Q: The target is a PaaI family thioesterase from a Solirubrobacterales bacterium.

Target sequence: MALVHHELCFGCGRTNLFGLLLELEASRPGGLTGRCFLKQDHQGPERGTAHDGVISAAVSDAMALACGPGAMARELHVELLGTAPVGTFLEIEAELAQGGEPSQPDAGELIQAVATASAEGRLVARARGVYGLPEPG

Starting nanobody: QVQLQESGGGLVQAGGSLRLSCAASGSTVGTNEMTWYRQAPGKQREWVATMTRSGKIYYASSVEGRFTLSRDNAKNTVYLQMNSLKPEDTAVYYCNLFDFTSDYWGQGTQVTVSS

Predicted structure:
Amino acid sequence: MALVHHELCFGCGRTNLFGLLLELEASRPGGLTGRCFLKQDHQGPERGTAHDGVISAAVSDAMALACGPGAMARELHVELLGTAPVGTFLEIEAELAQGGEPSQPDAGELIQAVATASAEGRLVARARGVYGLPEPG
Amino acid sequence: QVQLQESGGGLVQAGGSLRLSCAASGSTVGTNEMTWYRQAPGKQREWVATMTRSGKIYYASSVEGRFTLSRDNAKNTVYLQMNSLKPEDTAVYYCNLFDFTSDYWGQGTQVTVSS
């Protein structure tokens, strides 16, 4: 099964041509690794470099997918350590707090995750997030 | 309580070498992201090197090829080997441990490179 929220998700949606088309796969238990191509349309205020919001969306999407289906961000903290040129791949690793074993949180339980993003062998960002599941209806 | 203690700084002539150490207690260097930053007087803090949780190592372009980050899990310590030092490397160097909930910082160790 592909790791995707839905077809129009900005991060991983397969039919959102304005999005990142983030490609993720399982790595270690509780972890994901993957990448997205940084398009010209992803530029930020500095010519030729990706918008910091694009970097943030990529790491947030990866952390949410690592936490499991239906996980929604409660807090997102991103430290920007470098820039990523457009026309290159952004490489992402994400891991949930219980990285040794997968878990299924109860409704209302918070899950913590971390991520890193790199481009061209250089660290671009590190991130921390807190995620929760929606209450059942 | 997580505590980090940097050591190994000092005065050295340009072209020389130093090895900085960051010893941790209350948390594990081998399972967390470990980073060195530096701050020169009157300047903003500068990222230097990171060992990620997956074990990948990244360096700032200003130090790549001259500095080497490593760890000793038995001593719960990370090291920054600094070779071919330049006056522009003069700064207080800080160790950072990044876990799922918080950043932890040491008090810093001074490195001074004379020309």

A: All structures and binding outcomes here are computed predictions, not measurements.

Q: Numbering each chain sequentially, what does binder Thr101 to Tyr do?

A: This CDR3 threonine only grazes target Gln112 and Arg128. The mutation is expected to hurt, so the parent stays. The mutant has no reliable pose, leaving the cause unclear.

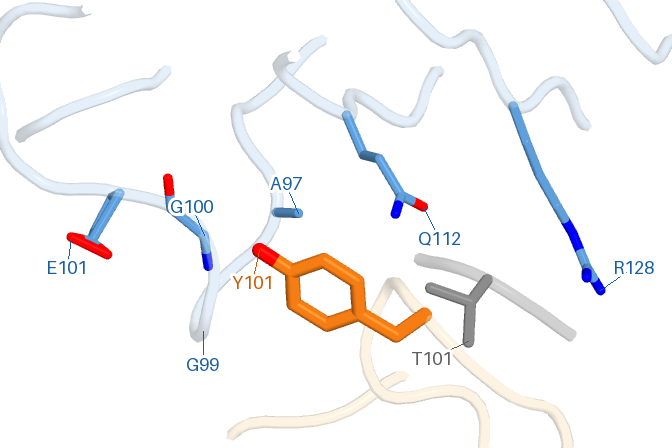
Thr101 to Tyr near target Gln112 and Arg128, with the old side chain gray, the new one orange and target residues blue. Dashes in these pictures mark polar contacts in a single prediction; the description keeps to bonds found in a majority of the models.

Q: What about Thr50 to Asp, in CDR2?

A: Thr50 rests against target Leu123. Aspartate is expected to enhance affinity, and this mutant becomes the parent. Asp50 keeps that contact, binder Glu33 trades packing against target Arg126 for a hydrogen bond to target Thr116, and binder Trp47 bonds to the target's Leu81 backbone. Negative charge may suit the neighborhood of Arg126, though Asp50 forms no salt bridge.

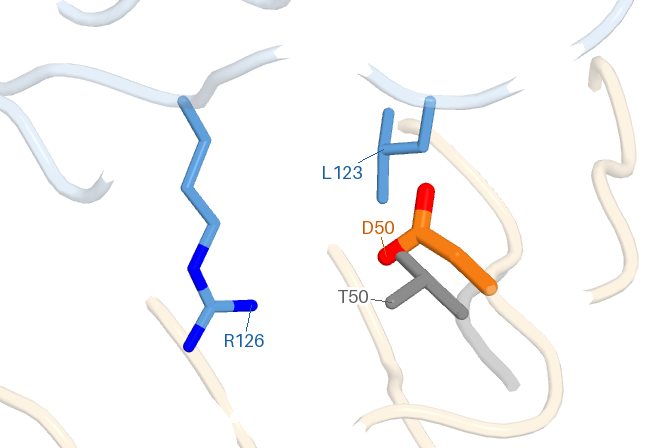
Thr50 to Asp beside target Leu123 and Arg126.

Q: And Glu33 to Ile, in CDR1?

A: Glu33 hydrogen-bonds to target Thr116. Isoleucine is expected to reduce affinity sharply and is dropped. No dependable pose emerges, but a hydrocarbon side chain cannot make that bond, which may explain the loss.

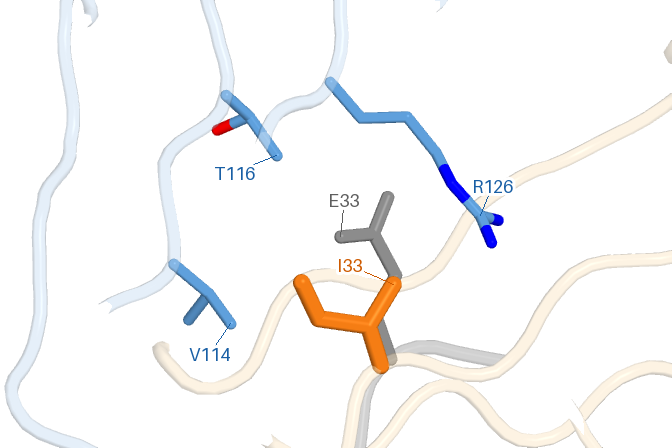
Glu33 to Ile near target Val114, Thr116 and Arg126.

Q: What if Thr35 to Ser comes with Tyr58 to Glu?

A: Thr35 in CDR1 hydrogen-bonds to target Arg126. Tyr58 in CDR2 bonds to target Ser118 and lies across Gly121, Arg122 and Leu123. The pair is expected to hurt badly, and neither is kept. The mutant cannot be placed with confidence. A charge beside Leu123 could be costly, but either mutation might be responsible.

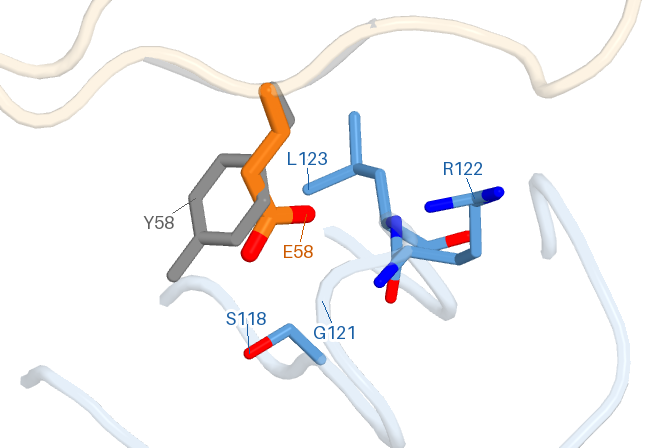
Tyr58 to Glu, overlaid on the parent's pose, with target Ser118, Gly121, Arg122 and Leu123.

Q: How about Arg53 to Tyr with Phe100 to Trp?

A: Arg53 in CDR2 forms a salt bridge with target Glu95, close to target Arg28. Phe100 in CDR3 covers target Leu96, Ala97, Gln112, Ala113 and Val114, with a backbone hydrogen bond to Arg128. Together the mutations are expected to reduce affinity greatly, so the parent stands. Without a trustworthy pose, a lost salt bridge and crowding by tryptophan are only possible explanations.

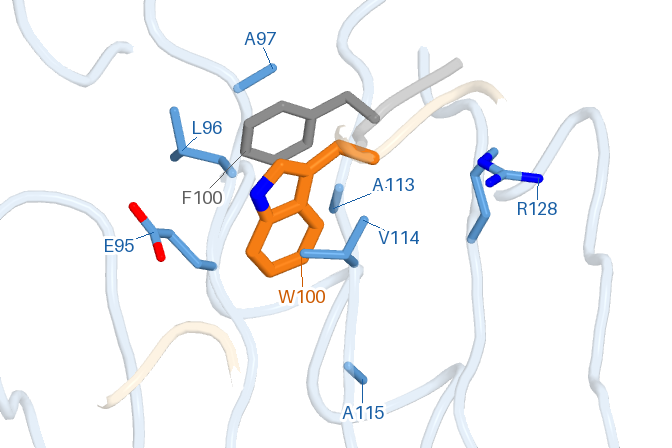
Phe100 to Trp, overlaid on the parent's pose, near target Leu96, Ala97 and Val114.

Q: What does Phe100 to Ser do?

A: It removes the ring from that same target patch around Ala97 and Val114. This is expected to hurt, so Phe100 stays. Ser100 touches and hydrogen-bonds to target Gln112 alone. Binder Phe98 also loses target Val114, although binder Arg53 gains it. Serine probably leaves too much nonpolar surface uncovered.

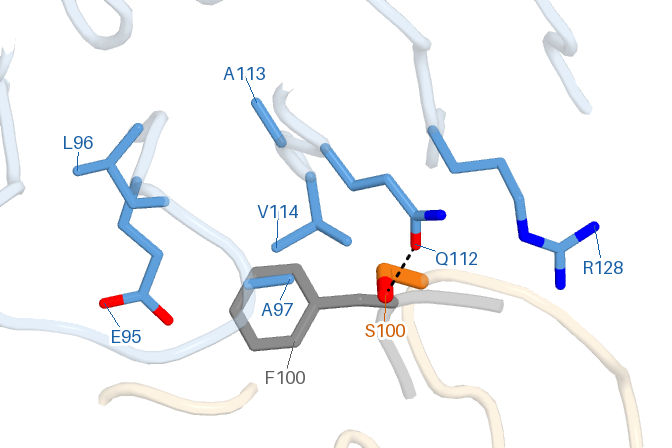
Phe100 to Ser with target Ala97, Gln112 and Val114.

Q: And Thr101 to Tyr together with Ser102 to Ala?

A: Thr101 brushes target Gln112 and Arg128, while its CDR3 neighbor Ser102 makes a backbone hydrogen bond to Arg128. The combination is expected to help, and both mutations carry forward. Tyr101 leans on Gln112, Ala102 keeps the backbone bond, and binder Glu33 swaps its bond to target Thr116 for a salt bridge with target Arg126. Tyr101 alone is unfavorable in the starting design, so context seems to matter, whether from Ala102, Asp50 or both.

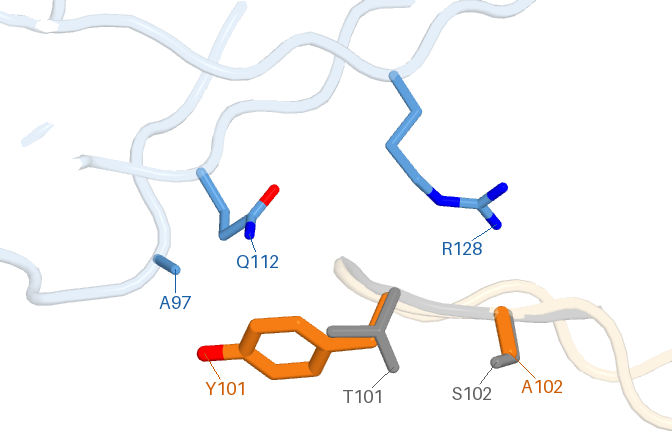
Thr101 to Tyr and Ser102 to Ala near target Ala97, Gln112 and Arg128.

Q: What happens with Ser54 to Phe, in CDR2?

A: Ser54 hydrogen-bonds to target Glu93. Predicted affinity is essentially unchanged, and the parent keeps serine. The ring spreads over target Arg28, Gly31, Thr33 and Glu93 through Glu95, and binder Thr52 picks up a bond to Glu93. These gains may merely offset the loss of serine's bond and of the binder's Glu33 salt bridge.

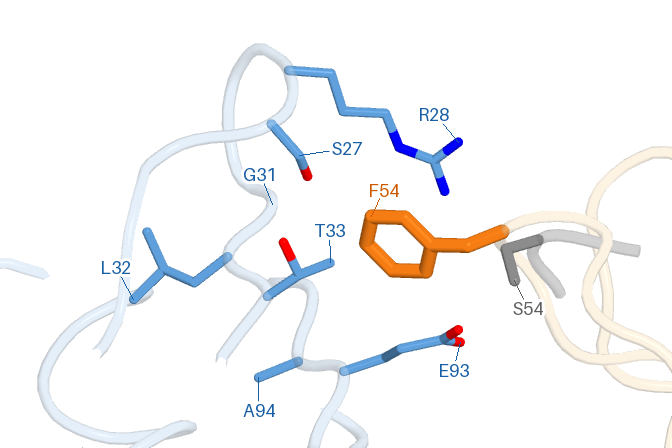
Ser54 to Phe among target Arg28, Gly31, Thr33 and Glu93.

Q: And Tyr58 to Val?

A: Tyr58 bonds to target Ser118 and covers Gly121 through Leu123. Valine is expected to enhance affinity, making this mutant the parent. Val58 touches just Gly121 and Leu123. Binder Glu33 regains target Thr116 and packs against Arg126 in place of the salt bridge, while binder Tyr37 loses its bond to target Glu79. A compact nonpolar group may fit better here, though the contacts do not clearly explain the gain.

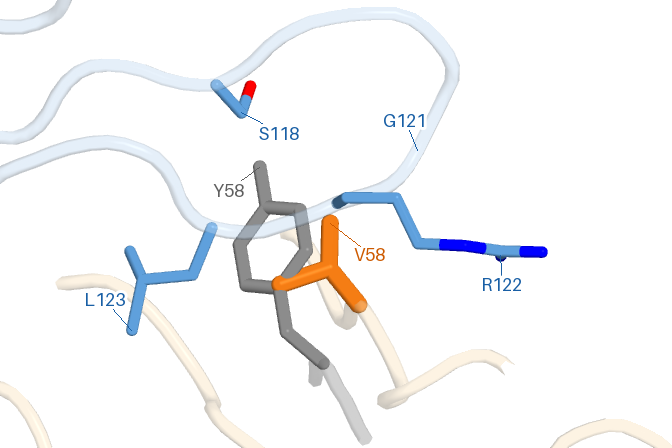
Tyr58 to Val beside target Ser118, Gly121, Arg122 and Leu123.

Q: How does Glu33 to Leu fare?

A: Glu33 now bonds to target Thr116 and lies against Arg126. Leucine is expected to hurt severely and is discarded. Its pose is uncertain, but as with isoleucine, the likely problem is a nonpolar group facing polar partners.

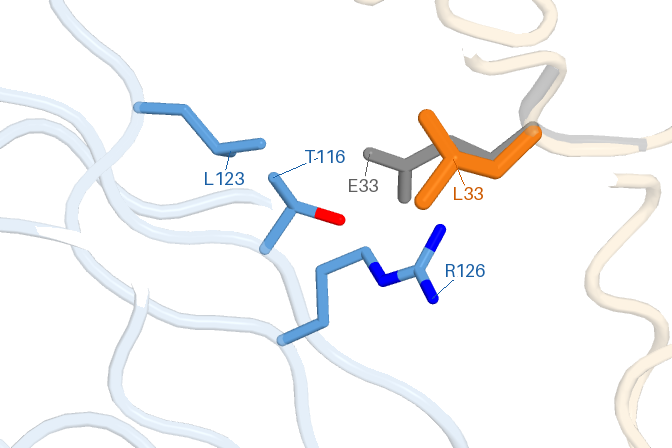
Glu33 to Leu, overlaid on the parent's pose, near target Thr116, Leu123 and Arg126.

Q: What about Arg53 to Ile?

A: Arg53 packs and pairs with target Glu95, and makes a backbone hydrogen bond to target Arg28 despite their like charges. The mutation is expected to reduce affinity, so arginine stays. Ile53 retains the packing and backbone bond but loses the salt bridge, a plausible cause. Binder Phe100 also shifts from target Glu95, Leu96 and Ala113 toward Arg128 and Val130.

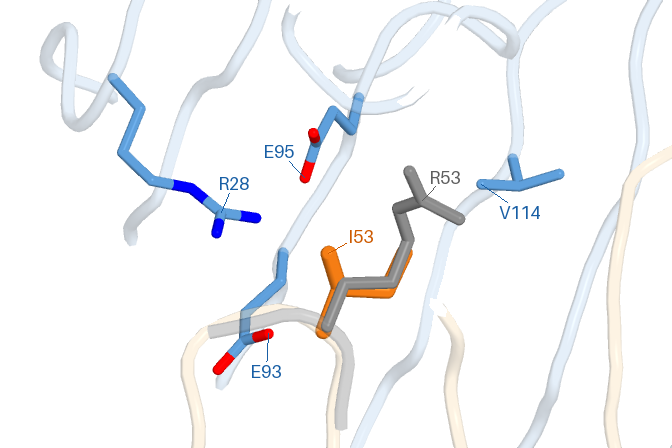
Arg53 to Ile with target Arg28, Glu93 and Glu95.

Q: And Phe98 to Leu with Asp103 to Gly, both in CDR3?

A: Phe98 lies against target Val114, Arg126 and Arg128. Asp103 forms salt bridges with both arginines, near target Glu79. This mutant is expected to reduce affinity steeply and is set aside. No reliable pose is available. Losing the ring or the charge could be responsible, as could a more flexible loop.

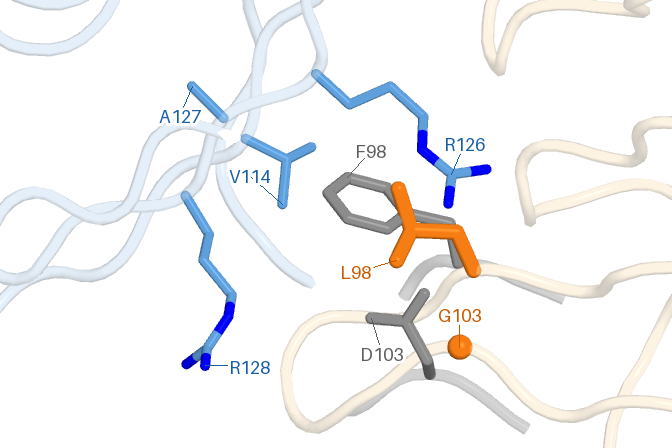
Phe98 to Leu and Asp103 to Gly near target Val114, Arg126 and Arg128.

Q: What of Arg53 to His with Ser54 to Arg?

A: Arg53 pairs with target Glu95, and Ser54 bonds to target Glu93. Changing both is expected to hurt, leaving the parent in place. His53 touches target Glu95 and Val114. Arg54 takes over the salt bridge and bonds to target Ser27, but sits near the positive Arg28. Relocating the bridge apparently does not replace the original arrangement, though the two effects cannot be separated.

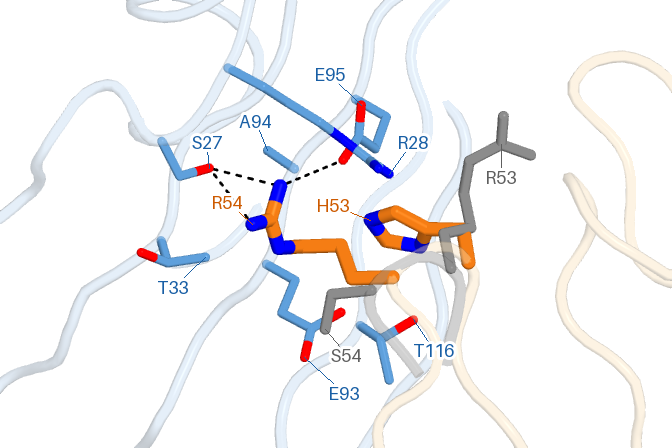
Arg53 to His and Ser54 to Arg among target Ser27, Arg28, Glu93 and Glu95.

Q: How about Asp50 to Tyr?

A: Asp50 contacts target Leu123. Tyrosine is expected to hurt greatly, so aspartate remains. The mutant has no convincing pose. Since threonine and aspartate both fit, the ring may simply be too large.

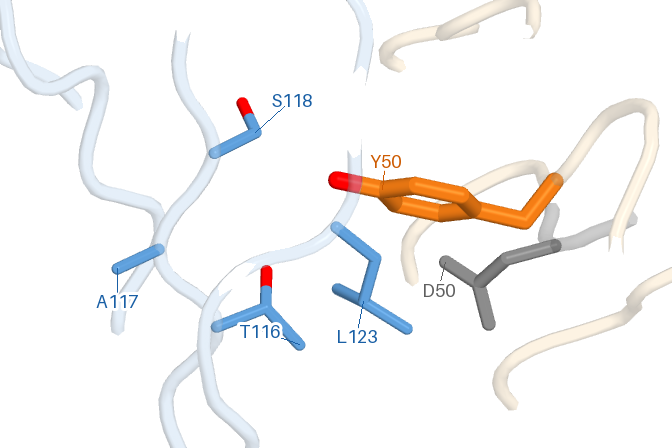
Asp50 to Tyr near target Thr116, Ser118 and Leu123.

Q: What does Phe98 to Glu do?

A: Phe98 sits against target Val114, Arg126 and Arg128. Glutamate is expected to reduce affinity drastically and is not kept. Its placement is unresolved, but this spot seems to need nonpolar packing more than an opposite charge for the arginines.

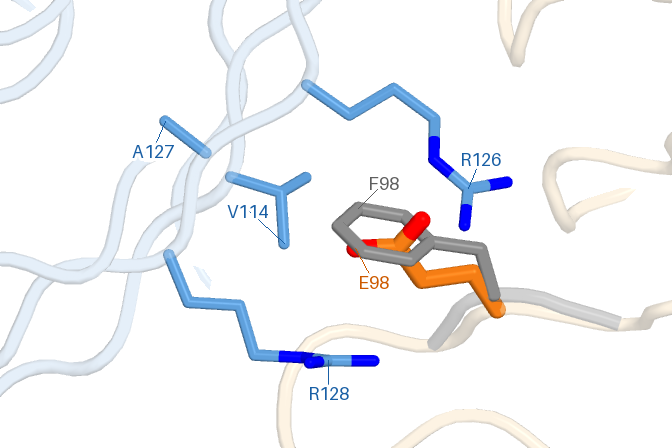
Phe98 to Glu, overlaid on the parent's pose, with target Val114, Arg126 and Arg128.

Q: And Phe98 to Tyr with Phe100 to Arg?

A: Phe98 has those same partners, while Phe100 covers target Glu95 through Ala97 and Gln112 through Val114. The pair is expected to hurt markedly, a large loss that leaves the parent standing. Tyr98 keeps the target arginines and bonds to the Ala127 backbone, but loses Val114. Arg100 touches only target Ala97 and Val114, and binder Arg53 loses its salt bridge. Poorer nonpolar packing probably contributes, though neither mutation is isolated.

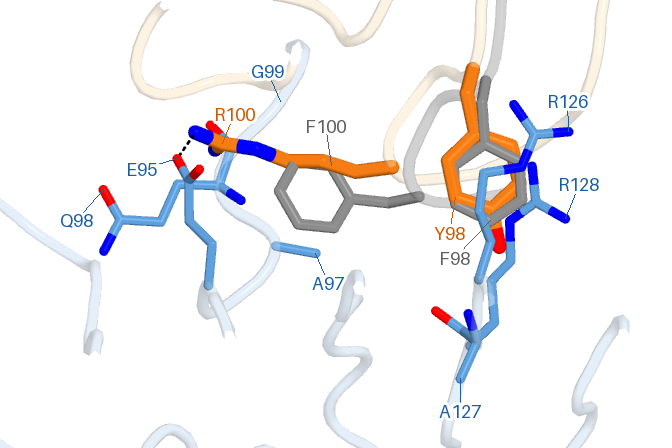
Phe98 to Tyr and Phe100 to Arg near target Glu95, Ala97, Arg126, Ala127 and Arg128.

Q: Which design is best overall?

A: The one carrying Thr50 to Asp, Tyr58 to Val, Thr101 to Tyr and Ser102 to Ala. Together these are expected to enhance affinity greatly over the start, and the interface is confidently predicted.

Its sequence: QVQLQESGGGLVQAGGSLRLSCAASGSTVGTNEMTWYRQAPGKQREWVADMTRSGKIVYASSVEGRFTLSRDNAKNTVYLQMNSLKPEDTAVYYCNLFDFYADYWGQGTQVTVSS

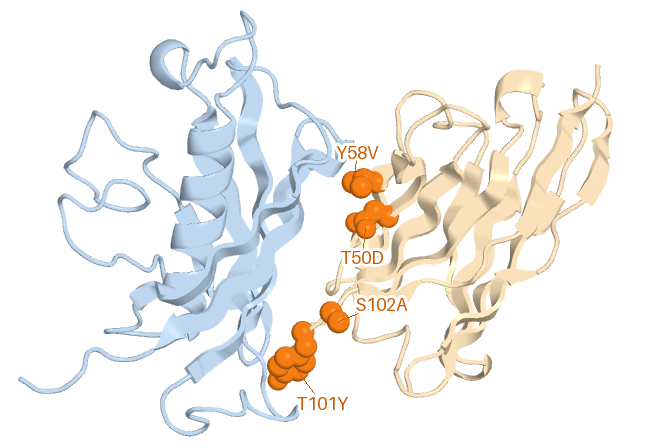
The whole final complex, with the target pale blue, the binder pale orange and side chains that differ from the start as orange spheres.

Q: What does this target want from a binder?

A: The predictions favor aromatic packing on its strands, surrounded by matched polar groups. Binder Phe98 and Phe100 cover the area around target Val114. Target Arg126 takes hydrogen bonds from binder Thr35, Tyr37 and Asn96, target Arg128 takes backbone bonds from binder Asp99 and Ala102, and binder Asp103 pairs with both arginines.

Elsewhere on the binder, they favor Glu33 by target Thr116, Arg53 opposite target Glu95, and compact Asp50 and Val58 against target Leu123. Tyr101 is favored in the company of Ala102 and Asp50, and position 54 accepts serine or phenylalanine.

They disfavor aliphatic residues at 33, a bulky ring at 50, removing the charge at 53, and small polar or charged replacements for the two phenylalanines. Extra contacts alone do not ensure better predicted affinity.